# Working through an antibody Fv against a phage tail assembly protein

The target is a phage tail assembly protein from Nitrobacteraceae, possibly a single domain of it: MTGPVMEVQLTQPVNIDGVAYDKLAVASLDAIARFNTAGPERVLLSMSRVFGVPRRVIRHLTNEDTQRAGDLIVQFLNDAARASRQFEI

The starting Fv is: VH: QVQLVQSGAEVRKPGASVTVSCKTSGYTFTVYHIVWVRQAPGQGLEWMGVIGAHSGNTYFAQKFKGRVTLTRDTSTSTVFMELSSLRSDDTAIYYCARENLIFLRGGVYQAIVFWGQGTLVTVSS VL: DIVMTQSPLSLPVTPGEAASISCRSSQSLLSSSGHNYLDWYLQKPGQSPQLLIYLASKRFTGVPHRFSGSGSGTEFTLKISRVEAEDVGVYYCMQGIGLDTFGQGTKVEIK

This is the structural model for those sequences.
Amino acid sequence: MTGPVMEVQLTQPVNIDGVAYDKLAVASLDAIARFNTAGPERVLLSMSRVFGVPRRVIRHLTNEDTQRAGDLIVQFLNDAARASRQFEI
Amino acid sequence: QVQLVQSGAEVRKPGASVTVSCKTSGYTFTVYHIVWVRQAPGQGLEWMGVIGAHSGNTYFAQKFKGRVTLTRDTSTSTVFMELSSLRSDDTAIYYCARENLIFLRGGVYQAIVFWGQGTLVTVSS
Amino acid sequence: DIVMTQSPLSLPVTPGEAASISCRSSQSLLSSSGHNYLDWYLQKPGQSPQLLIYLASKRFTGVPHRFSGSGSGTEFTLKISRVEAEDVGVYYCMQGIGLDTFGQGTKVEIK
């Protein structure tokens, strides 16, 4: 058992420099924890770090696949925020 | 447009259980948490618990631990609240509600923004 | 259990007058990150509640500027600078530092 689902299948695969990407899998939980939402280029760089893929892969995602990848990240952030409340009391 | 549509009114006898459903639409179901709040007639709001739609993780107010169960069905974008061992003082309107995420420096805050229409549960002997 | 205590519980007002509602918590709501985890909600007659203020002082989108929140730690205030007829209803504070709890509510009504 590898744990919870941590990947997104792309509806439109991306080909960059001869490498095909048909899914995005979380490569770094640290990168999720450090996710920077302060502008489109910082978001793009953060996503590249989370999934361990070149920035050009993220840049070439469809709007739909970008949203689906973002939703996965937000789900982890949301769960972490809820869990952290237990340590404040 | 975000909507939370709850199942209809219920009447139960003491000792029974009740389940209220909350069907969501207009957003990606798995992204946000769903909170349950109740309000007895003429009384204030009472927070009951929360479920993460993606993880299924639940947190409950101490008063309700052991009597309330929260579940979800991601294929239908629906959350279910079951309250067991009903008493007459469980008569209330039960709301489901969705939290929004508010991004802060160094973290995320959650506040309740979207509410269902409420479901009256009447427990009468 | 964090107890939230509102005062007054009933607040009759004349339209155009200011209104002020207090909320006190049994424990500090100031998080380790420096934010006060206190929200204000309004429930108008016959409606579901709606968010007015989050993090003690921040107005939610679309909330009129006549609503303002202040306070820190254990004491918080909601002010309405000039009450309008549409502002009637029950106002609740809610803490989010632990498992959420609501105050008892303050009923604002036109005199």

H: and L: mark the binder's heavy and light chains, and unprefixed residues belong to the target. Numbering runs sequentially along each chain, without an antibody scheme. All structures and binding changes here come from computational prediction, and none is measured.

The site is mostly helical and runs from D71 to E88, with a loop at T37 alongside. Heavy CDR1 and CDR2 cover D71, V74, Q75, N78 and D79, while heavy CDR3 reaches N78 and T37. Further along, H:E99 forms a salt bridge with R82, and the light chain meets R85 and E88. Each step modifies the incumbent, meaning the best design so far.

## 1. H:H33->Q

Built from the starting design, the H:H33->Q variant is predicted to be much the weaker binder. The CDR1 histidine rests against N78 and R82 and hydrogen-bonds to D79. Glutamine can also form hydrogen bonds, but it is flexible and has no ring, so the flat packing surface may be what is missed. The variant has no reliable pose to confirm this, and histidine stays.

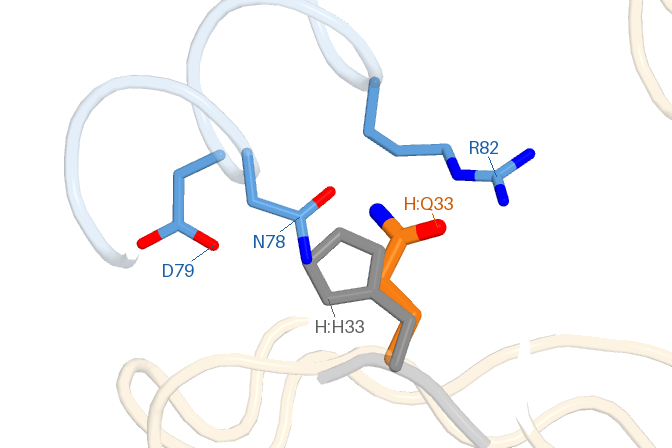
H:H33->Q overlaid on the earlier pose, with the old side chain gray, the new one orange, and target residues N78, D79 and R82 blue. Throughout, dashed lines are the polar contacts of just the one model drawn; only those that persist from model to model count as bonds in the text.

## 2. H:L101->R/L:D100->P

The H:L101->R/L:D100->P variant's predicted affinity falls sharply. In the incumbent's CDR3 loops, H:L101 lies against N78 and L:D100 pairs with R85. Arginine puts a long, charged side chain at a packing position, while proline removes the acid and constrains the backbone. Either could be responsible, and the model cannot place the variant with confidence. Neither change is kept.

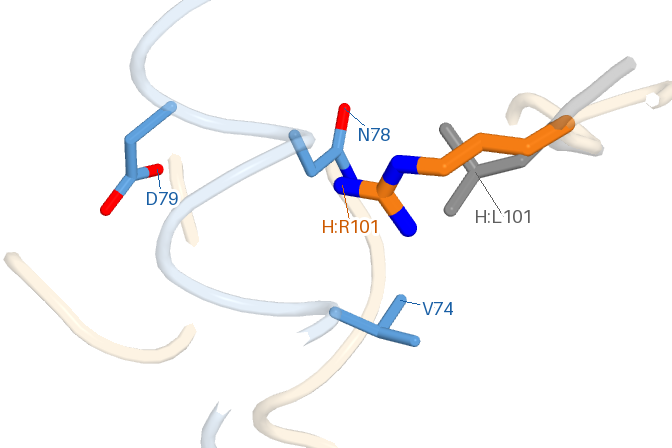
H:L101->R overlaid on the earlier pose, near target V74, N78 and D79.

## 3. H:L101->Q/H:Y109->A/L:D100->S

Re: H:L101->Q/H:Y109->A/L:D100->S, this binder is expected to hold the target far more loosely. The leucine at N78 turns polar, a CDR3 tyrosine that grazes R85 loses its ring, and serine cannot replace the salt bridge to R85. Weaker support for that arginine is a plausible cause, but with several changes and no dependable pose, the blame cannot be divided. The incumbent stands.

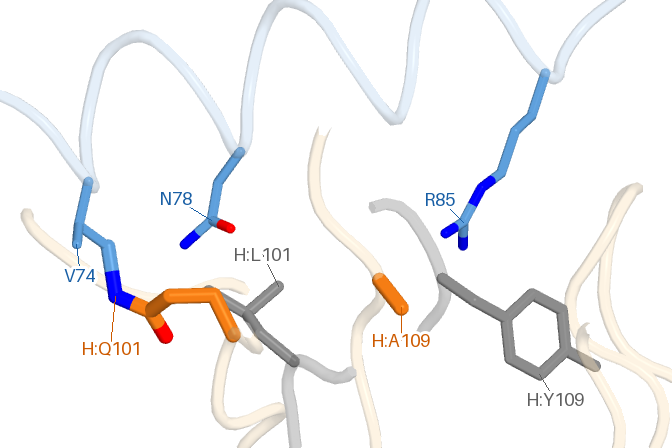
H:L101->Q/H:Y109->A with target V74, N78 and R85.

## 4. H:H54->D

The prediction for H:H54->D places it far below the incumbent. This CDR2 histidine leans on Q75, about one helical turn from D79. Aspartate gives up the ring and brings negative charge toward an already acidic patch. Repulsion from D79 is a reasonable guess, though the variant's binding geometry is uncertain. The change is dropped.

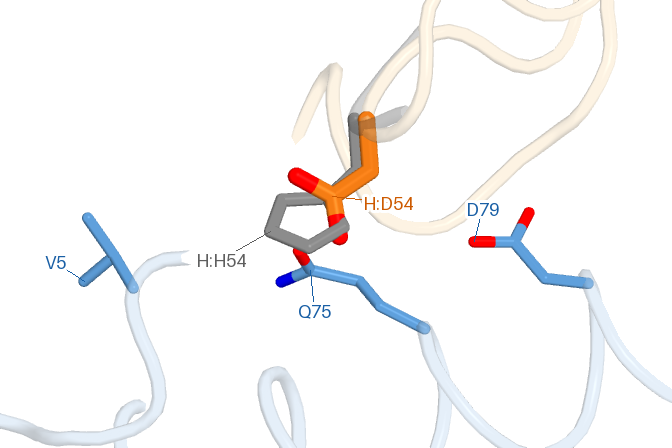
H:H54->D overlaid on the earlier pose, near target V5, Q75 and D79.

## 5. H:H33->P

Made from the incumbent, H:H33->P is modelled as a far weaker binder. Proline's side chain cannot hydrogen-bond to D79, and its ring folds back onto the backbone instead of extending toward N78 and R82. It may distort CDR1 as well. As with glutamine, no convincing pose emerges, which fits a need for an aromatic side chain here. Histidine is retained.

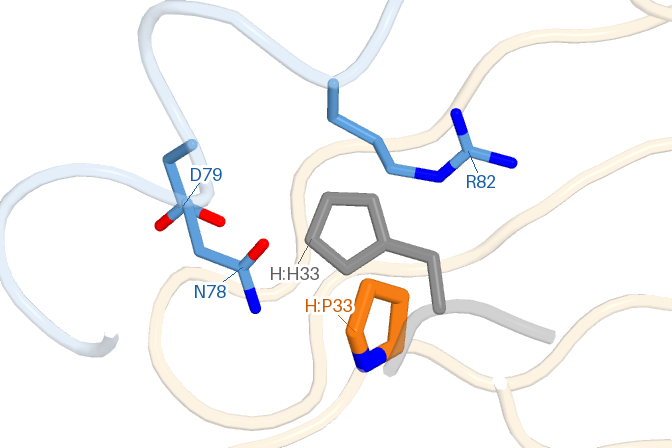
H:H33->P with target N78, D79 and R82.

## 6. L:S33->K

The L:S33->K variant's computed affinity increases. Neither serine nor lysine makes a lasting contact with the target from this light CDR1 position, so the contacts do not explain the gain. A longer-range electrostatic effect is conceivable, since neighbouring L:S32 binds E88, but that is speculation. L:K33 is carried forward.

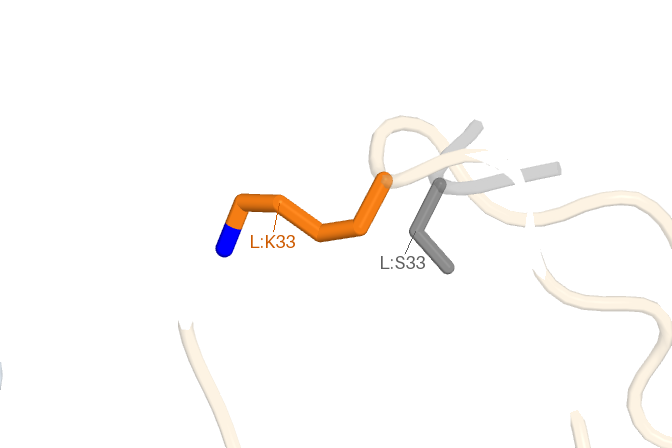
L:S33->K, with no target residue near enough to draw.

## 7. L:S32->T

Re: L:S32->T, the variant is predicted to bind about as well as the incumbent. This CDR1 serine hydrogen-bonds to E88 through both backbone and side chain. Threonine keeps only the backbone bond in this model, which suggests that the side-chain bond adds little. With nothing gained, serine stays.

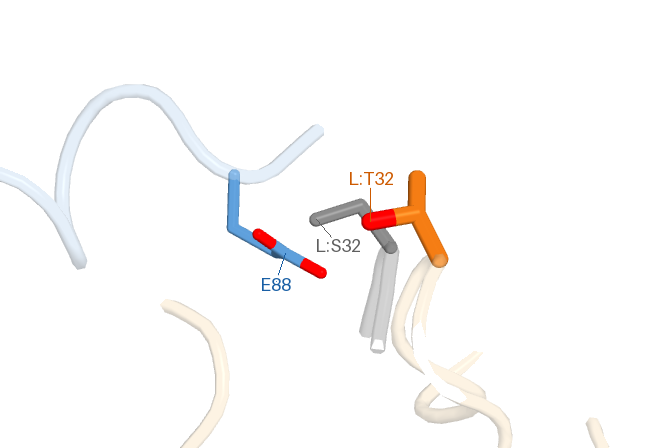
L:S32->T beside target E88.

## 8. L:Y37->R/L:G96->A

Modelling puts L:Y37->R/L:G96->A above the incumbent. The CDR1 tyrosine has no persistent target contact, and its replacement sits close to R85, a meeting of like charges that would normally be unfavorable. In CDR3, alanine preserves glycine's backbone hydrogen bond to R85. Elsewhere, H:H33 gains a hydrogen bond to R82.

Alanine may steady the loop, or the pair may shift how the Fv sits, but neither change can be credited separately. Both are carried forward.

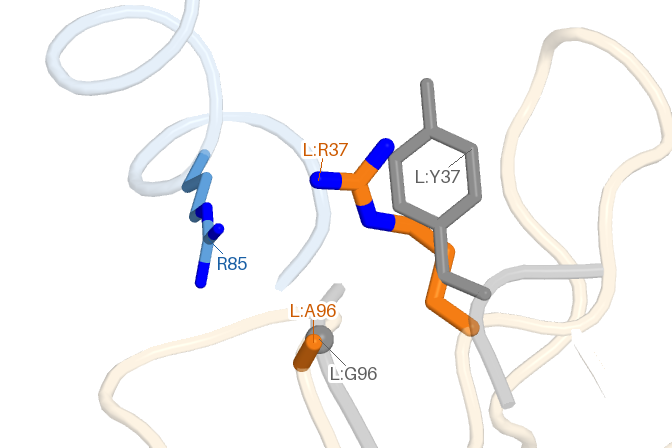
L:Y37->R/L:G96->A around target R85.

## 9. L:I97->L

Built on the new incumbent, L:I97->L is predicted to be the stronger binder. Isoleucine at this CDR3 position touches E88, whereas leucine reaches both E88 and I89, just past the helix. The two side chains are equal in size, but leucine branches further from the backbone, which probably lets it meet the nonpolar surface of I89. L:L97 joins the incumbent.

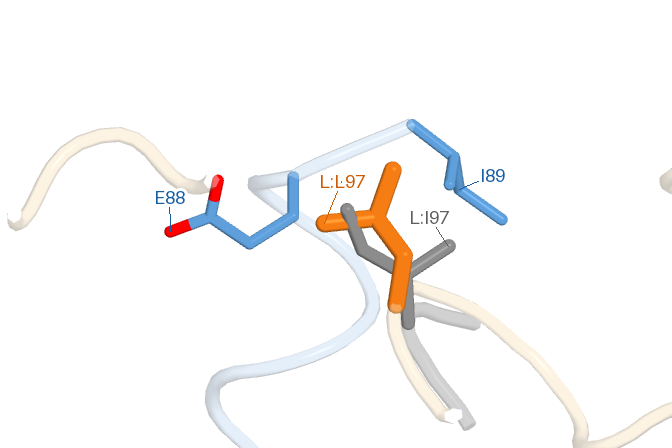
L:I97->L with target E88 and I89.

## 10. L:A96->G/L:L97->I

The L:A96->G/L:L97->I variant's expected affinity drops steeply. Both CDR3 positions return to their starting residues while L:R37 remains. Glycine makes a backbone hydrogen bond to R85, which alanine only brushes in the current incumbent. Isoleucine, however, loses the packing against E88 and I89 and is left skimming R85.

That lost packing agrees with step 9, though extra flexibility from glycine could contribute too. L:A96 and L:L97 stay.

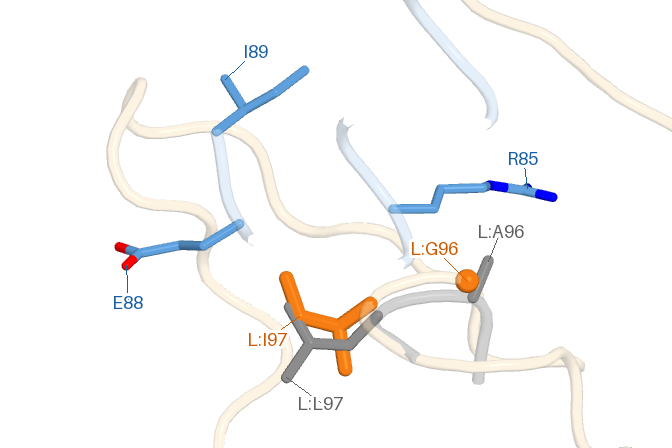
L:A96->G/L:L97->I with target R85, E88 and I89.

## 11. H:V31->I/H:H54->K/H:L101->R

Re: H:V31->I/H:H54->K/H:L101->R, the prediction is much looser binding. In the incumbent, H:V31 sits against D71 and V74, H:H54 against P4 and Q75, and H:L101 across V74, L77 and N78. The variant adds bulk at the first site and long cations at the others, and it yields no trustworthy pose. Arginine looks poorly suited to nonpolar V74 and L77, although its effect is not isolated. All three changes are discarded.

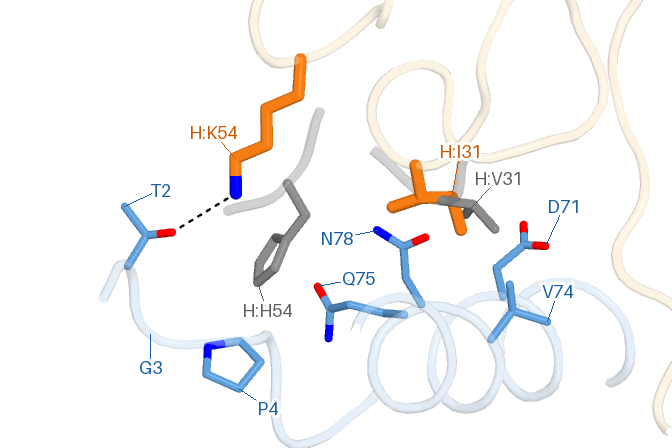
H:V31->I/H:H54->K with target residues including P4, D71, V74, Q75 and N78.

## 12. H:H54->N/L:L99->N/L:D100->S

The model ranks H:H54->N/L:L99->N/L:D100->S far below the incumbent. The changes remove the ring lying against P4 and Q75, a light CDR3 leucine with no stable target contact, and the acid paired with R85. The new contacts cannot be read reliably. The salt bridge is a natural suspect because steps 2 and 3 also remove it, though always alongside other changes. Nothing is carried forward.

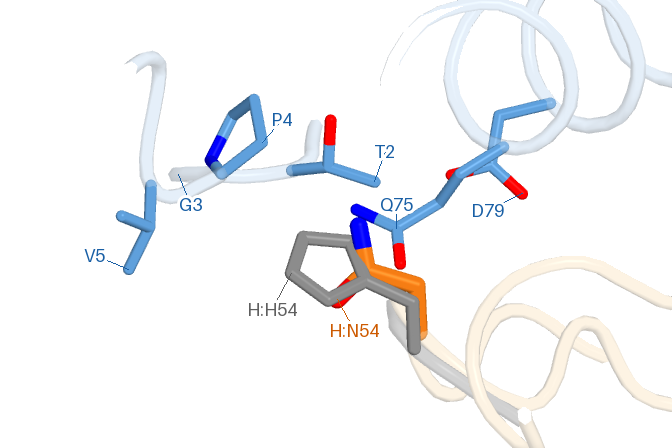
H:H54->N overlaid on the earlier pose, near target residues including P4, Q75 and D79.

## 13. L:A96->Q/L:G98->E/L:D100->N

Derived from the incumbent, L:A96->Q/L:G98->E/L:D100->N is computed to be a much weaker binder. L:A96 and L:G98 are small residues at the edge of R85, with the glycine also near I89, so larger ones may crowd the loop. Asparagine keeps roughly the shape of L:D100 but lacks its charge, and the new glutamate nearby does not rescue the combination. No clear pose results, and the incumbent stands.

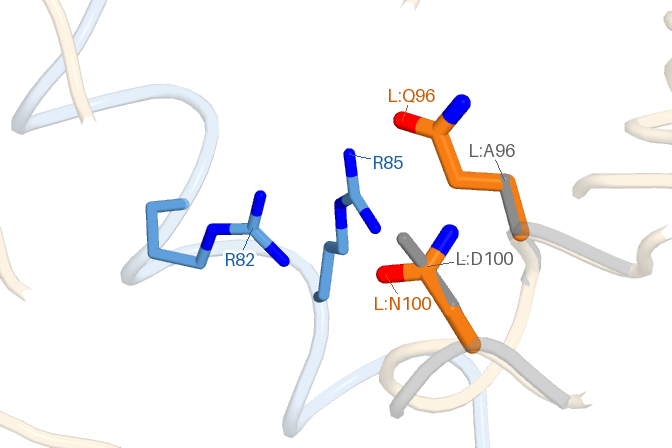
L:A96->Q/L:D100->N overlaid on the earlier pose, near target R82 and R85.

## 14. H:H33->Y/H:H54->N/H:S55->N

The H:H33->Y/H:H54->N/H:S55->N variant's predicted affinity rises. Tyrosine keeps histidine's packing against N78 and R82 and its hydrogen bond to D79, and also lies against D79. H:N54 gives up P4 but stays against Q75 and hydrogen-bonds to both Q75 and D79. H:N55, like the serine it replaces, only grazes D79. Elsewhere, H:V31 picks up Q75, while H:Q110 loses a hydrogen bond to R85.

Tyrosine supplies the aromatic ring missing in steps 1 and 5. Asparagine can donate a hydrogen bond to D79, which the charged aspartate of step 4 cannot. Both are plausible contributors, but the gain belongs to the set, and all three changes are kept. H:N54's presence here also points toward the light-chain changes as the trouble in step 12.

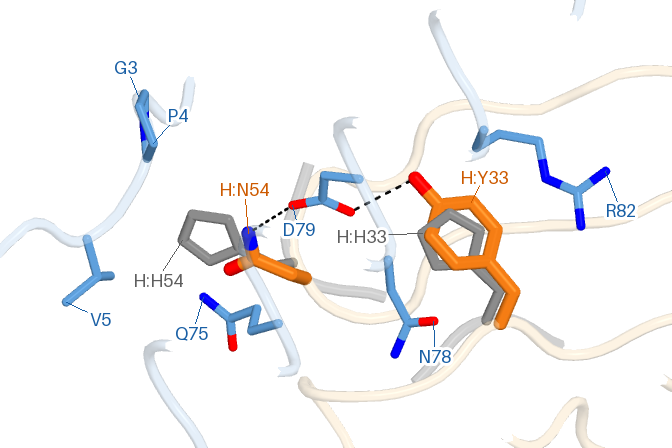
H:H33->Y/H:H54->N with target residues including P4, Q75, N78, D79 and R82.

## 15. H:Y32->Q/H:Y33->S

Re: H:Y32->Q/H:Y33->S, this binder is modelled as holding the target far more loosely. H:Y32 covers V74, while H:Y33 spans N78, D79 and R82. Removing both rings probably strips much of CDR1's packing surface, and serine's hydroxyl is likely too close to the backbone to stand in for tyrosine's at D79. The model finds no credible placement, and both tyrosines stay.

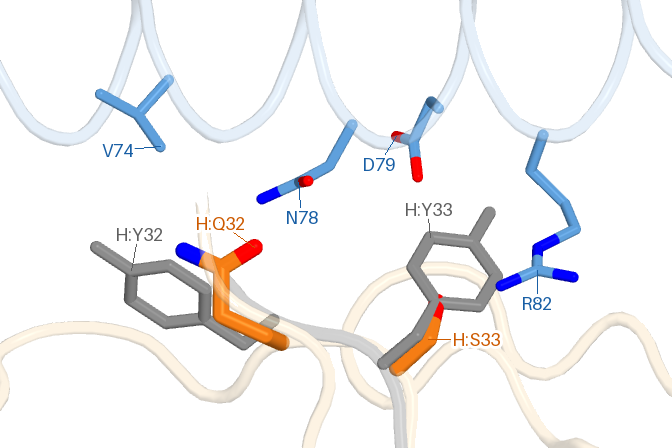
H:Y32->Q/H:Y33->S overlaid on the earlier pose, near target V74, N78, D79 and R82.

## 16. H:Y32->R

The calculation places H:Y32->R far below the incumbent. Where tyrosine rests on V74, arginine makes only glancing contact with V74 and N78. The effect spreads: H:V31 loses V74, H:T30 loses its hydrogen bond to Q75, and H:N54 loses its bond to D79. New packing between H:T28 and D71 does not compensate. The ring seems to help seat its neighbours as well as cover a nonpolar spot, and it is retained.

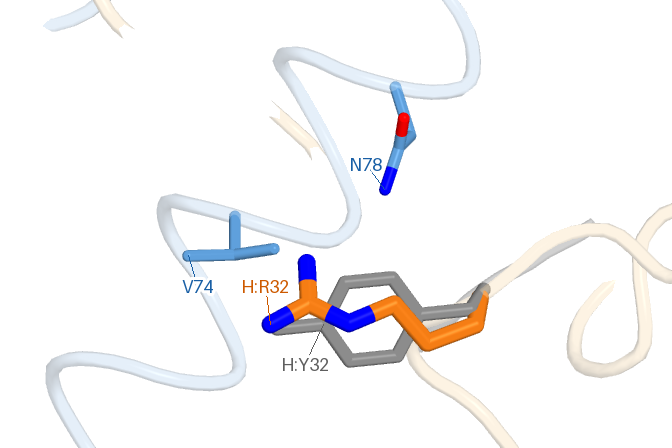
H:Y32->R with target V74 and N78.

## 17. L:S32->T

Rebuilt on the current incumbent, L:S32->T is predicted to be neither appreciably stronger nor weaker. This time threonine keeps both the backbone and side-chain hydrogen bonds to E88 and adds some packing against it. The outcome nevertheless matches step 7, so either small hydroxyl residue appears adequate. Serine remains.

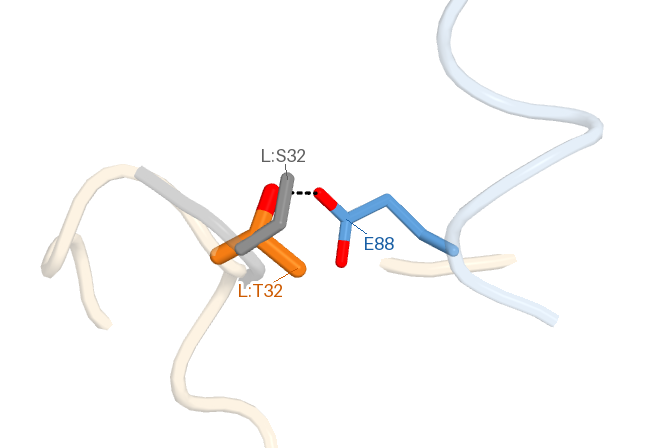
L:S32->T next to target E88.

## 18. H:V31->N

The H:V31->N variant's modelled affinity decreases. Asparagine preserves valine's packing against D71, V74 and Q75 and its backbone bond to N78, and adds hydrogen bonds to D71 and Q75. H:T28 gains packing against D71, while H:N54 loses its packing against Q75.

The added bonds may fail to repay the cost of taking an amide out of water, and valine is probably the better neighbour for V74. Valine stays.

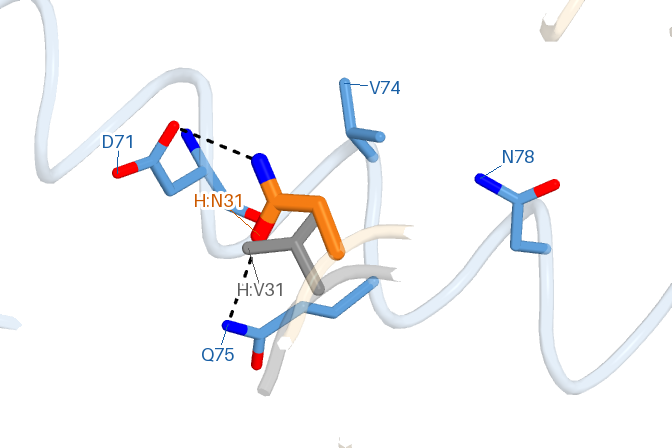
H:V31->N with target D71, V74, Q75 and N78.

## The resulting design and what the target wants

The best design is the incumbent from step 14, carrying H:H33->Y/H:H54->N/H:S55->N and L:S33->K/L:Y37->R/L:G96->A/L:I97->L. It is predicted to bind far better than the start, with a confidently modelled interface.

Its sequence is: VH: QVQLVQSGAEVRKPGASVTVSCKTSGYTFTVYYIVWVRQAPGQGLEWMGVIGANNGNTYFAQKFKGRVTLTRDTSTSTVFMELSSLRSDDTAIYYCARENLIFLRGGVYQAIVFWGQGTLVTVSS VL: DIVMTQSPLSLPVTPGEAASISCRSSQSLLSSKGHNRLDWYLQKPGQSPQLLIYLASKRFTGVPHRFSGSGSGTEFTLKISRVEAEDVGVYYCMQALGLDTFGQGTKVEIK

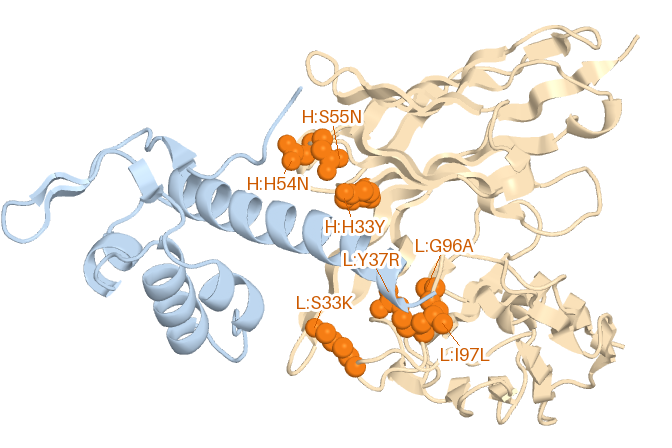
The whole final complex, with the target pale blue, the binder pale orange and side chains that differ from the start shown as orange spheres.

Around V74 and L77, the predictions favor nonpolar cover from H:V31, H:Y32 and H:L101. Single changes support the first two, while the case for leucine rests on combinations. H:F103 and H:V108 extend that cover over L77, with the phenylalanine also reaching F35 and T37, though neither is varied here.

Along the middle of the helix, they favor an aromatic hydrogen-bond donor at H:33, together with a neutral donor at H:54 facing Q75 and D79. The untested H:E99 and H:Q110 supply the salt bridge to R82 and hydrogen bonds to N78.

At the far end, the favored arrangement has an acid at L:100 for R85, small residues at L:96 and L:98, leucine at L:97 against E88 and I89, and serine or threonine at L:32. L:K33 helps and L:R37 belongs to an improving pair, although their contacts explain neither result.

The predictions argue against losing the aromatic rings at H:32 and H:33, placing an acid at H:54, or trading H:V31 for an amide, even one that adds hydrogen bonds. They also disfavor every tested combination that makes H:101 polar or charged, or takes the acid away from L:100.